# Tuning a helical minibinder against SsrA-binding protein

The starting design is a 66-residue minibinder with three helices, and the prediction finds no reliable way to seat it on its target, SsrA-binding protein from Metamycoplasmataceae.

Target: MPKLIQKNKIVNFDYQIIEKYECGISLMGWEVKSIRAQNVNLKGSFASFKNGELFLSNMHISLYMAVKGDELRARKLLMHKNQLKRIELKQKQQGYTLVPLSIYWNERSKIKIELVLAKGKNKADKRQSEKEKEIDKKIKLYIK

Starting binder: MSEAERRFRRAYRRWRRRTRQLRTPEQVQAHMRFIARRMLKMTPAQARRLQRLFVRLVQKLLRLQQ

Predicted structure:
Amino acid sequence: MPKLIQKNKIVNFDYQIIEKYECGISLMGWEVKSIRAQNVNLKGSFASFKNGELFLSNMHISLYMAVKGDELRARKLLMHKNQLKRIELKQKQQGYTLVPLSIYWNERSKIKIELVLAKGKNKADKRQSEKEKEIDKKIKLYIK
Amino acid sequence: MSEAERRFRRAYRRWRRRTRQLRTPEQVQAHMRFIARRMLKMTPAQARRLQRLFVRLVQKLLRLQQ
Repeated sequence: MPKLIQKNKIVNFDYQIIEKYECGISLMGWEVKSIRAQNVNLKGSFASFKNGELFLSNMHISLYMAVKGDELRARKLLMHKNQLKRIELKQKQQGYTLVPLSIYWNERSKIKIELVLAKGKNKADKRQSEKEKEIDKKIKLYIK
Repeated sequence: MSEAERRFRRAYRRWRRRTRQLRTPEQVQAHMRFIARRMLKMTPAQARRLQRLFVRLVQKLLRLQQ
């Protein structure tokens, strides 16, 4: 049975999900050990293409004692090439965003990423931004 | 309101304003990395506000790469 490590719950607030994919991810040994300890955070992460390959950026994996490394390094996502080409085309044509929805152990005890092709909620995003501006103005008036 | 919350609000406004000044994908990615590091140290409410800013940065990155 797949075992969930973490779900990125905020994604559904900001994005309409178009498609979902299972990806492998290239990890260092210390990163696997930290993920076993639940020391991973998907907030603020996203995937993007570089030279036809897909990389997950800004996924945080916590260091532990005596380990040196980059907690936010870009990590290669592993998918079949035909699927990668199709996804890249959709992203470029439709302006879709690739974000991780979850990270989990599959049935073979491999770490996998549930990656979603999604579009931003433009009207909701605009309304939320305007609400934040109004709150900031009101706070300035009251803070003096 | 606490001094810490006041400092966060000033920083948030600066970071939002900076987003408008970014011109290249590399600049946007650098700012996204900076914001992601800040989200790790924030309260849940502050992280949700930074998530909204992060959505804008992702959209800007996609436009600049087209």

All structures and binding effects here are computational predictions, not measurements. Each round mutates the best binder so far, called the parent, and is compared with it.

## Round 1

Problem: Arg16Gln/Thr24Ser/Leu62Ala changes helix 1, a loop and helix 3, none with dependable contacts. Which way does predicted binding move?

Solution: Downward. The variant also lacks a convincing pose, so contacts cannot explain the decline.

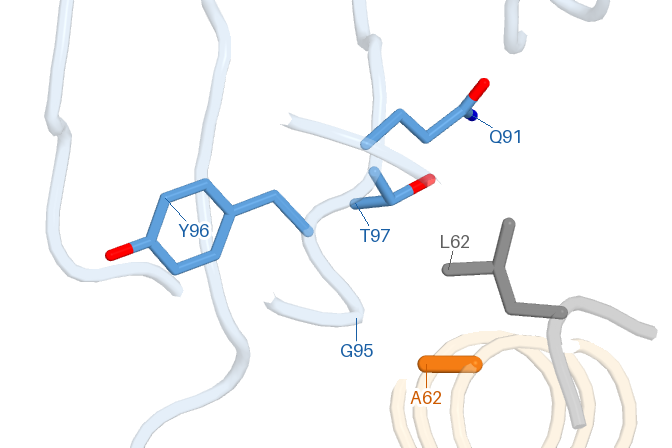
Leu62Ala with target Gln91, Gly95, Tyr96 and Thr97; close-ups show old side chains gray, new ones orange and target residues blue. Only one of the repeated predictions is pictured each time, with dashes for its possible hydrogen bonds; only those that persist from model to model count as bonds in the text.

## Round 2

Problem: Leu40Thr puts a smaller, polar residue in helix 2 of the unsettled parent. Is predicted binding gained or reduced?

Solution: Reduced. The placement remains uncertain, leaving no structural explanation.

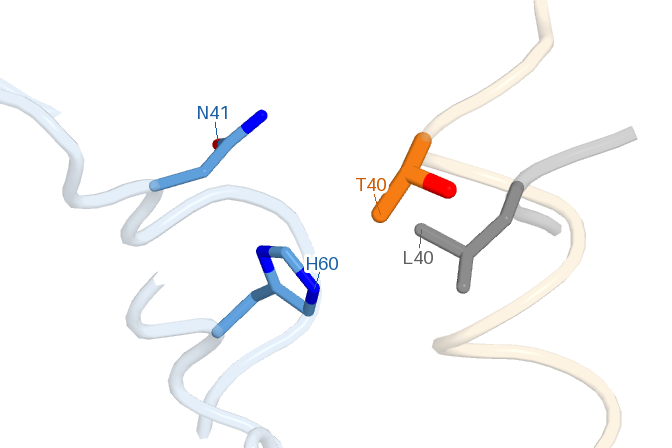
Leu40Thr with target Asn41 and His60.

## Round 3

Problem: Val58, in helix 3, has no established partner. If we introduce Val58Asn, does predicted binding go down?

Solution: No, it rises sharply, and this becomes the parent. The binder now docks convincingly, with Asn58 against target strand residues Phe46 and Thr97. That patch may anchor it, though the contacts don't reveal why valine fares worse.

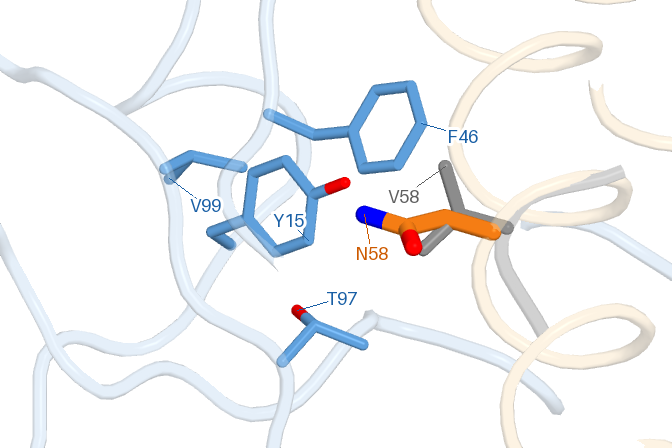
Val58Asn with target Tyr15, Phe46, Thr97 and Val99.

## Round 4

Problem: Arg9 has no lasting contact, while on helix 3 Arg48 meets target Phe13 and Leu62 meets target Gln91 and Gly95. Would modelled binding suffer with Arg9Lys/Arg48His/Leu62Ser?

Solution: Yes, badly. Lys9 stays clear and His48 keeps Phe13, but Ser62 only grazes Gln91. Lost leucine packing is a plausible cause, although it is not tested alone.

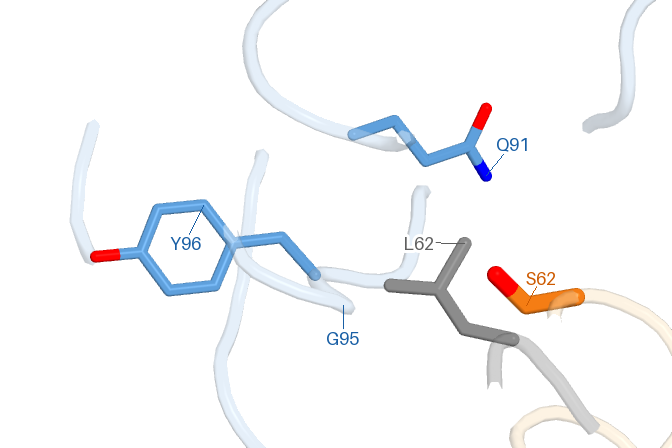
Leu62Ser with target Gln91, Gly95 and Tyr96.

## Round 5

Problem: Arg9Tyr/Leu40Asp/Leu62Arg replaces the unengaged Arg9 and both leucines, with Leu40 resting on target Asn41 and His60, and Leu62 on Gln91 and Gly95. Does predicted binding drop?

Solution: Yes, steeply, and no reliable pose survives. Charging two nonpolar contact points probably makes them costly to bury.

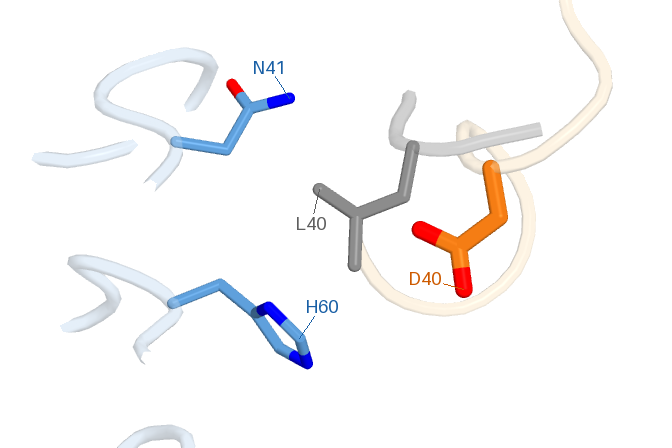
Leu40Asp, overlaid on the parent's pose, with target Asn41 and His60.

## Round 6

Problem: On helix 2, Met32 touches target Phe46 and Arg37 touches target Leu72; on helix 3, Arg52 forms a salt bridge with target Asp14. What's the computed verdict on Met32Val/Arg37Trp/Arg52Tyr?

Solution: Unfavorable: weaker binding. Val32 keeps Phe46, Trp37 meets Glu71 and Leu72, and Tyr52 lies against target Gln128. The binder shifts, trading several contacts, and the lost salt bridge may contribute.

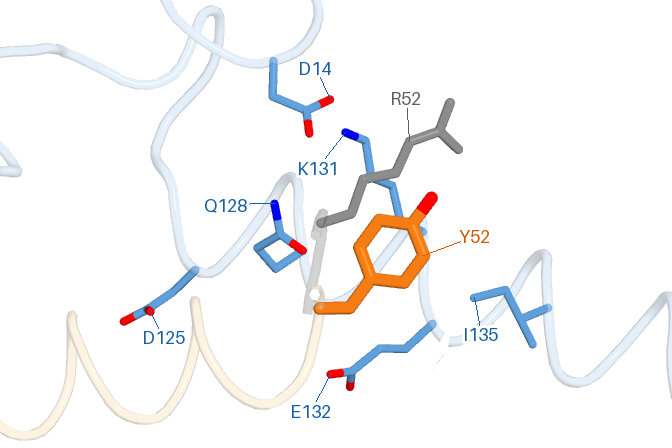
Arg52Tyr with target residues including Asp14 and Gln128.

## Round 7

Problem: Arg13 has no steady partner. On helix 3, Ala47 grazes target Ile10 and Phe54 covers target Gly44, Ser45 and Phe46. Which way does Arg13Ala/Ala47Thr/Phe54Asn move predicted binding?

Solution: Upward, giving a new parent. Ala13 stays clear, Thr47 brushes Ile10 and target Lys43, and Asn54 just reaches Gly44. A backbone hydrogen bond appears between binder Met32 and target Asn58. Shedding the bulky ring may help the helices settle, but no single mutation can claim the gain.

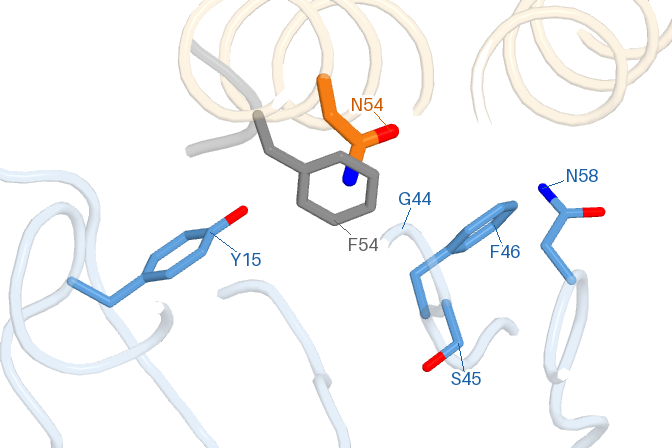
Phe54Asn with target Tyr15, Gly44, Ser45, Phe46 and Asn58.

## Round 8

Problem: Along helix 3, Thr47 brushes target Ile10 and Lys43, Gln51 leans on Ile10, and Asn58 on target Phe46. Is predicted binding gained or reduced with Thr47Ala/Gln51Asn/Asn58His?

Solution: Reduced. Ala47 loses Lys43, Asn51 adds a hydrogen bond to target Asp14, and His58 touches Phe46 and Thr97. The binder shifts, so the added contacts may come with a poorer overall fit.

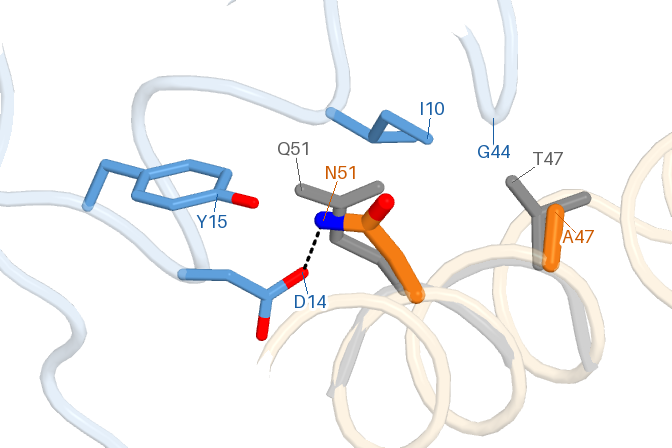
Gln51Asn and Thr47Ala, the old binder overlaid on the new pose, with target Ile10, Asp14, Tyr15 and Gly44.

## Round 9

Problem: Leu40 sits against target Asn41 and His60. If we introduce its isomer with Leu40Ile, does predicted binding go down?

Solution: Yes, it drops. Ile40 keeps only His60. Elsewhere, binder Gln51 gains target Tyr15 while binder Arg48 loses target Phe13. Isoleucine branches nearer the backbone, which suggests that shape matters here as well as hydrophobicity.

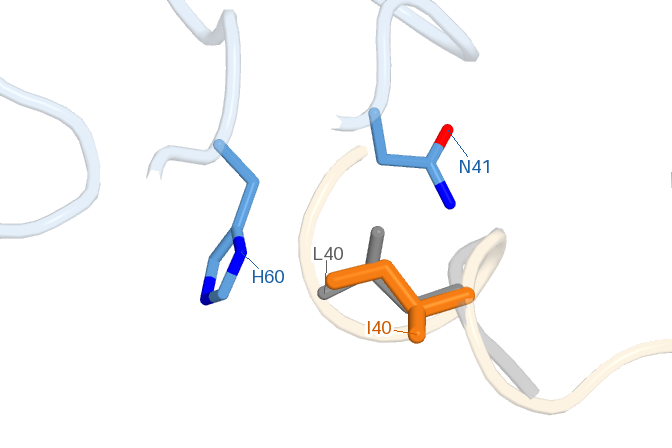
Leu40Ile, the old binder overlaid on the new pose, with target Asn41 and His60.

## Round 10

Problem: Arg33, on helix 2, lies along target loop residue Leu72. Would modelled binding suffer with Arg33Glu?

Solution: Yes, severely. Glu33 still touches Leu72 but brings a negative charge close to target Asp70, making repulsion the likely cause.

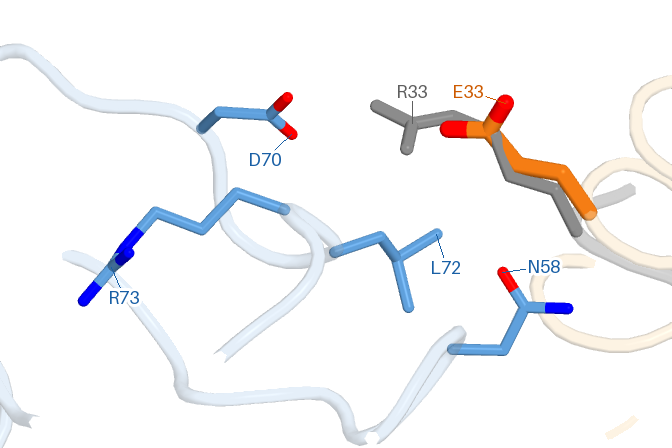
Arg33Glu with target Asn58, Asp70, Leu72 and Arg73.

## Round 11

Problem: Arg9Trp/Leu40Thr/Thr47Phe alters the unengaged Arg9, Leu40 against target Asn41 and His60, and Thr47 at the edge of target Ile10 and Lys43. Does predicted binding drop?

Solution: Yes, heavily, and the docking becomes uncertain. Thr40 is a suspect, given its decline in round 2, though either aromatic could contribute.

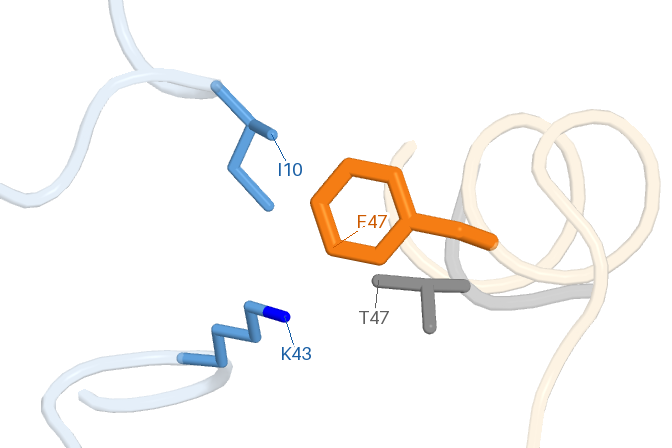
Thr47Phe, overlaid on the parent's pose, with target Ile10 and Lys43.

## Round 12

Problem: His31 on helix 2, and Arg49 and Arg56 on helix 3, make no consistent target contact. What's the computed verdict on His31Phe/Arg49Tyr/Arg56Asn?

Solution: Favorable: stronger binding, and a new parent. The replacements don't engage the target either, but binder Asn58 gains a hydrogen bond to target Tyr15. The benefit may be indirect, through helix packing or reduced positive charge.

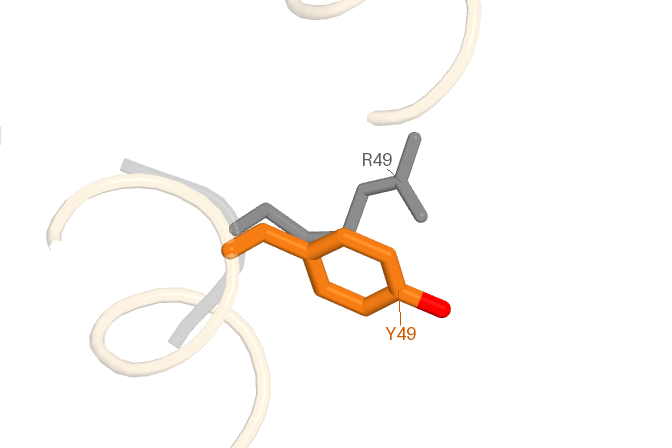
Arg49Tyr, with no target residue near enough to draw.

## Round 13

Problem: Met39, on helix 2, meets target Lys43 and Gly44. Binder Asn58 bonds to Tyr15 and touches Phe46 and Thr97, while Gln59 skims target Gly95 and Thr97. Which way does Met39Phe/Asn58Gln/Gln59Arg move predicted binding?

Solution: Far downward. Phe39 keeps both partners, but Gln58 retains only Phe46 and Arg59 disengages. The binder shifts and its Leu62 also leaves Thr97. Loosening this end of helix 3 probably outweighs new contacts elsewhere.

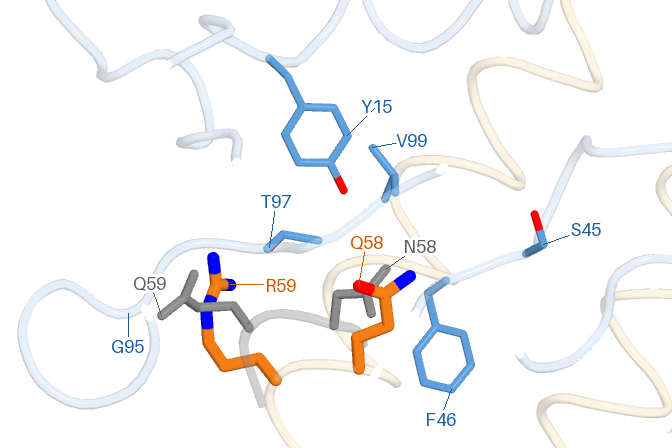
Asn58Gln and Gln59Arg with target residues including Tyr15, Phe46, Gly95 and Thr97.

## Round 14

Problem: Arg33 now pairs with target Asp70 and hydrogen-bonds to the Leu72 backbone. Also on helix 2, Ala36 touches target Asn58, and Met39 touches Lys43 and Gly44. Is predicted binding gained or reduced with Arg33Trp/Ala36Gln/Met39Gln?

Solution: Greatly reduced, with no trustworthy pose. Tryptophan cannot supply the salt bridge, and glutamine may crowd the space alanine occupies.

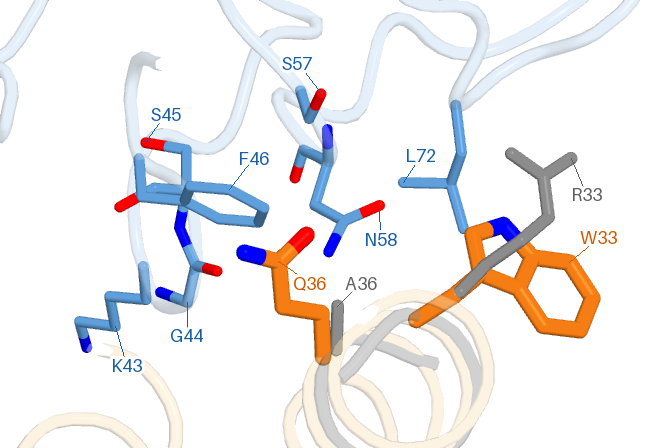
Arg33Trp and Ala36Gln, overlaid on the parent's pose, with target residues including Gly44, Asn58 and Leu72.

## Round 15

Problem: On helix 3, Gln51 touches target Ile10, Asn58 engages Tyr15, Phe46 and Thr97, and Leu61 meets Phe46. If we introduce Gln51Ser/Asn58Ile/Leu61Phe, does predicted binding go down?

Solution: No, it goes up, and this becomes the parent. Ser51 keeps Ile10 and hydrogen-bonds to Asp14. Ile58 gives up the Tyr15 bond but keeps Phe46 and Thr97, and Phe61 rests on Phe46. Binder Asn54 and Gln59 gain hydrogen bonds to the Gly44 backbone and Thr97, respectively. Nonpolar cover for Phe46 and these new bonds may act together.

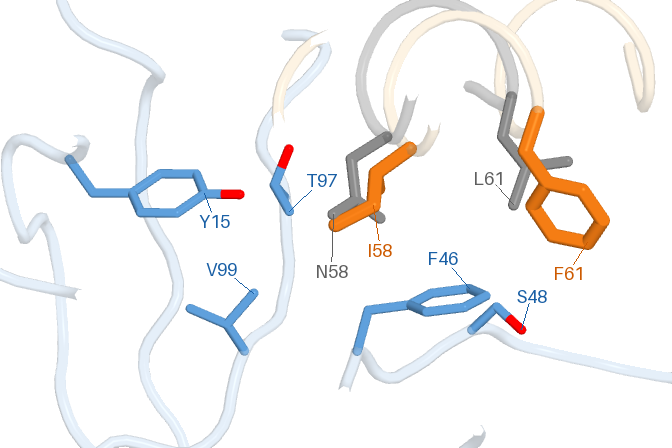
Asn58Ile and Leu61Phe with target residues including Tyr15, Phe46 and Thr97.

## Round 16

Problem: Arg37 forms a salt bridge with target Glu71 and touches Leu72. Would modelled binding suffer with Arg37Glu?

Solution: No, it holds about steady, and the parent stays. Glu37 keeps Leu72, while the salt bridge and binder Arg33's bond to the Leu72 backbone disappear. Perhaps exposure to water makes these interactions worth little.

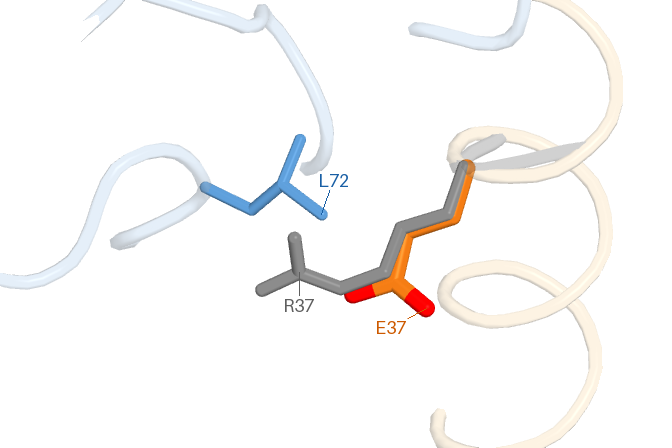
Arg37Glu, the old binder overlaid on the new pose, with target Leu72.

## What the target wants

The best design comes from round 15 and carries the mutations of rounds 3, 7 and 12, with isoleucine superseding asparagine at 58. It has a confidently modelled interface and far better predicted binding than the start.

Final binder: MSEAERRFRRAYARWRRRTRQLRTPEQVQAFMRFIARRMLKMTPAQTRYLSRLNVNLIQKFLRLQQ

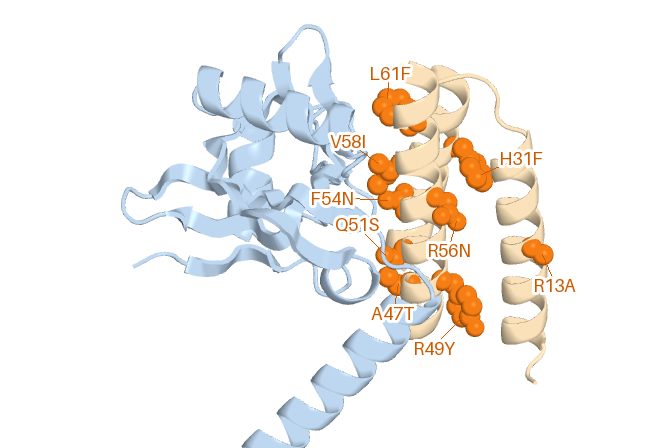
The final complex, with the target pale blue, the binder pale orange and side chains that differ from the start as orange spheres.

The predictions favor nonpolar cover for target Phe46, supplied by binder Met32, Ile58 and Phe61. Asparagine also serves at 58, whereas histidine and glutamine appear only in losing combinations.

On helix 2, they favor leucine at 40 against target Asn41 and His60, and arginine at 33 beside target Asp70. Position 37 tolerates either charge. Small Ala36 and flexible Met39 complete this face, though neither is tested alone.

On helix 3, the favored design places small polar residues at 47, 51 and 54, facing target Ile10, Asp14 and Gly44. Binder Arg48 meets target Phe13, Gln59 bonds to Thr97, and Leu62 rests on Gln91.

The predictions argue most directly against glutamate at 33 and isoleucine or threonine at 40. Replacing Leu62 with a small or charged residue also looks risky, though that evidence comes only from combined mutations.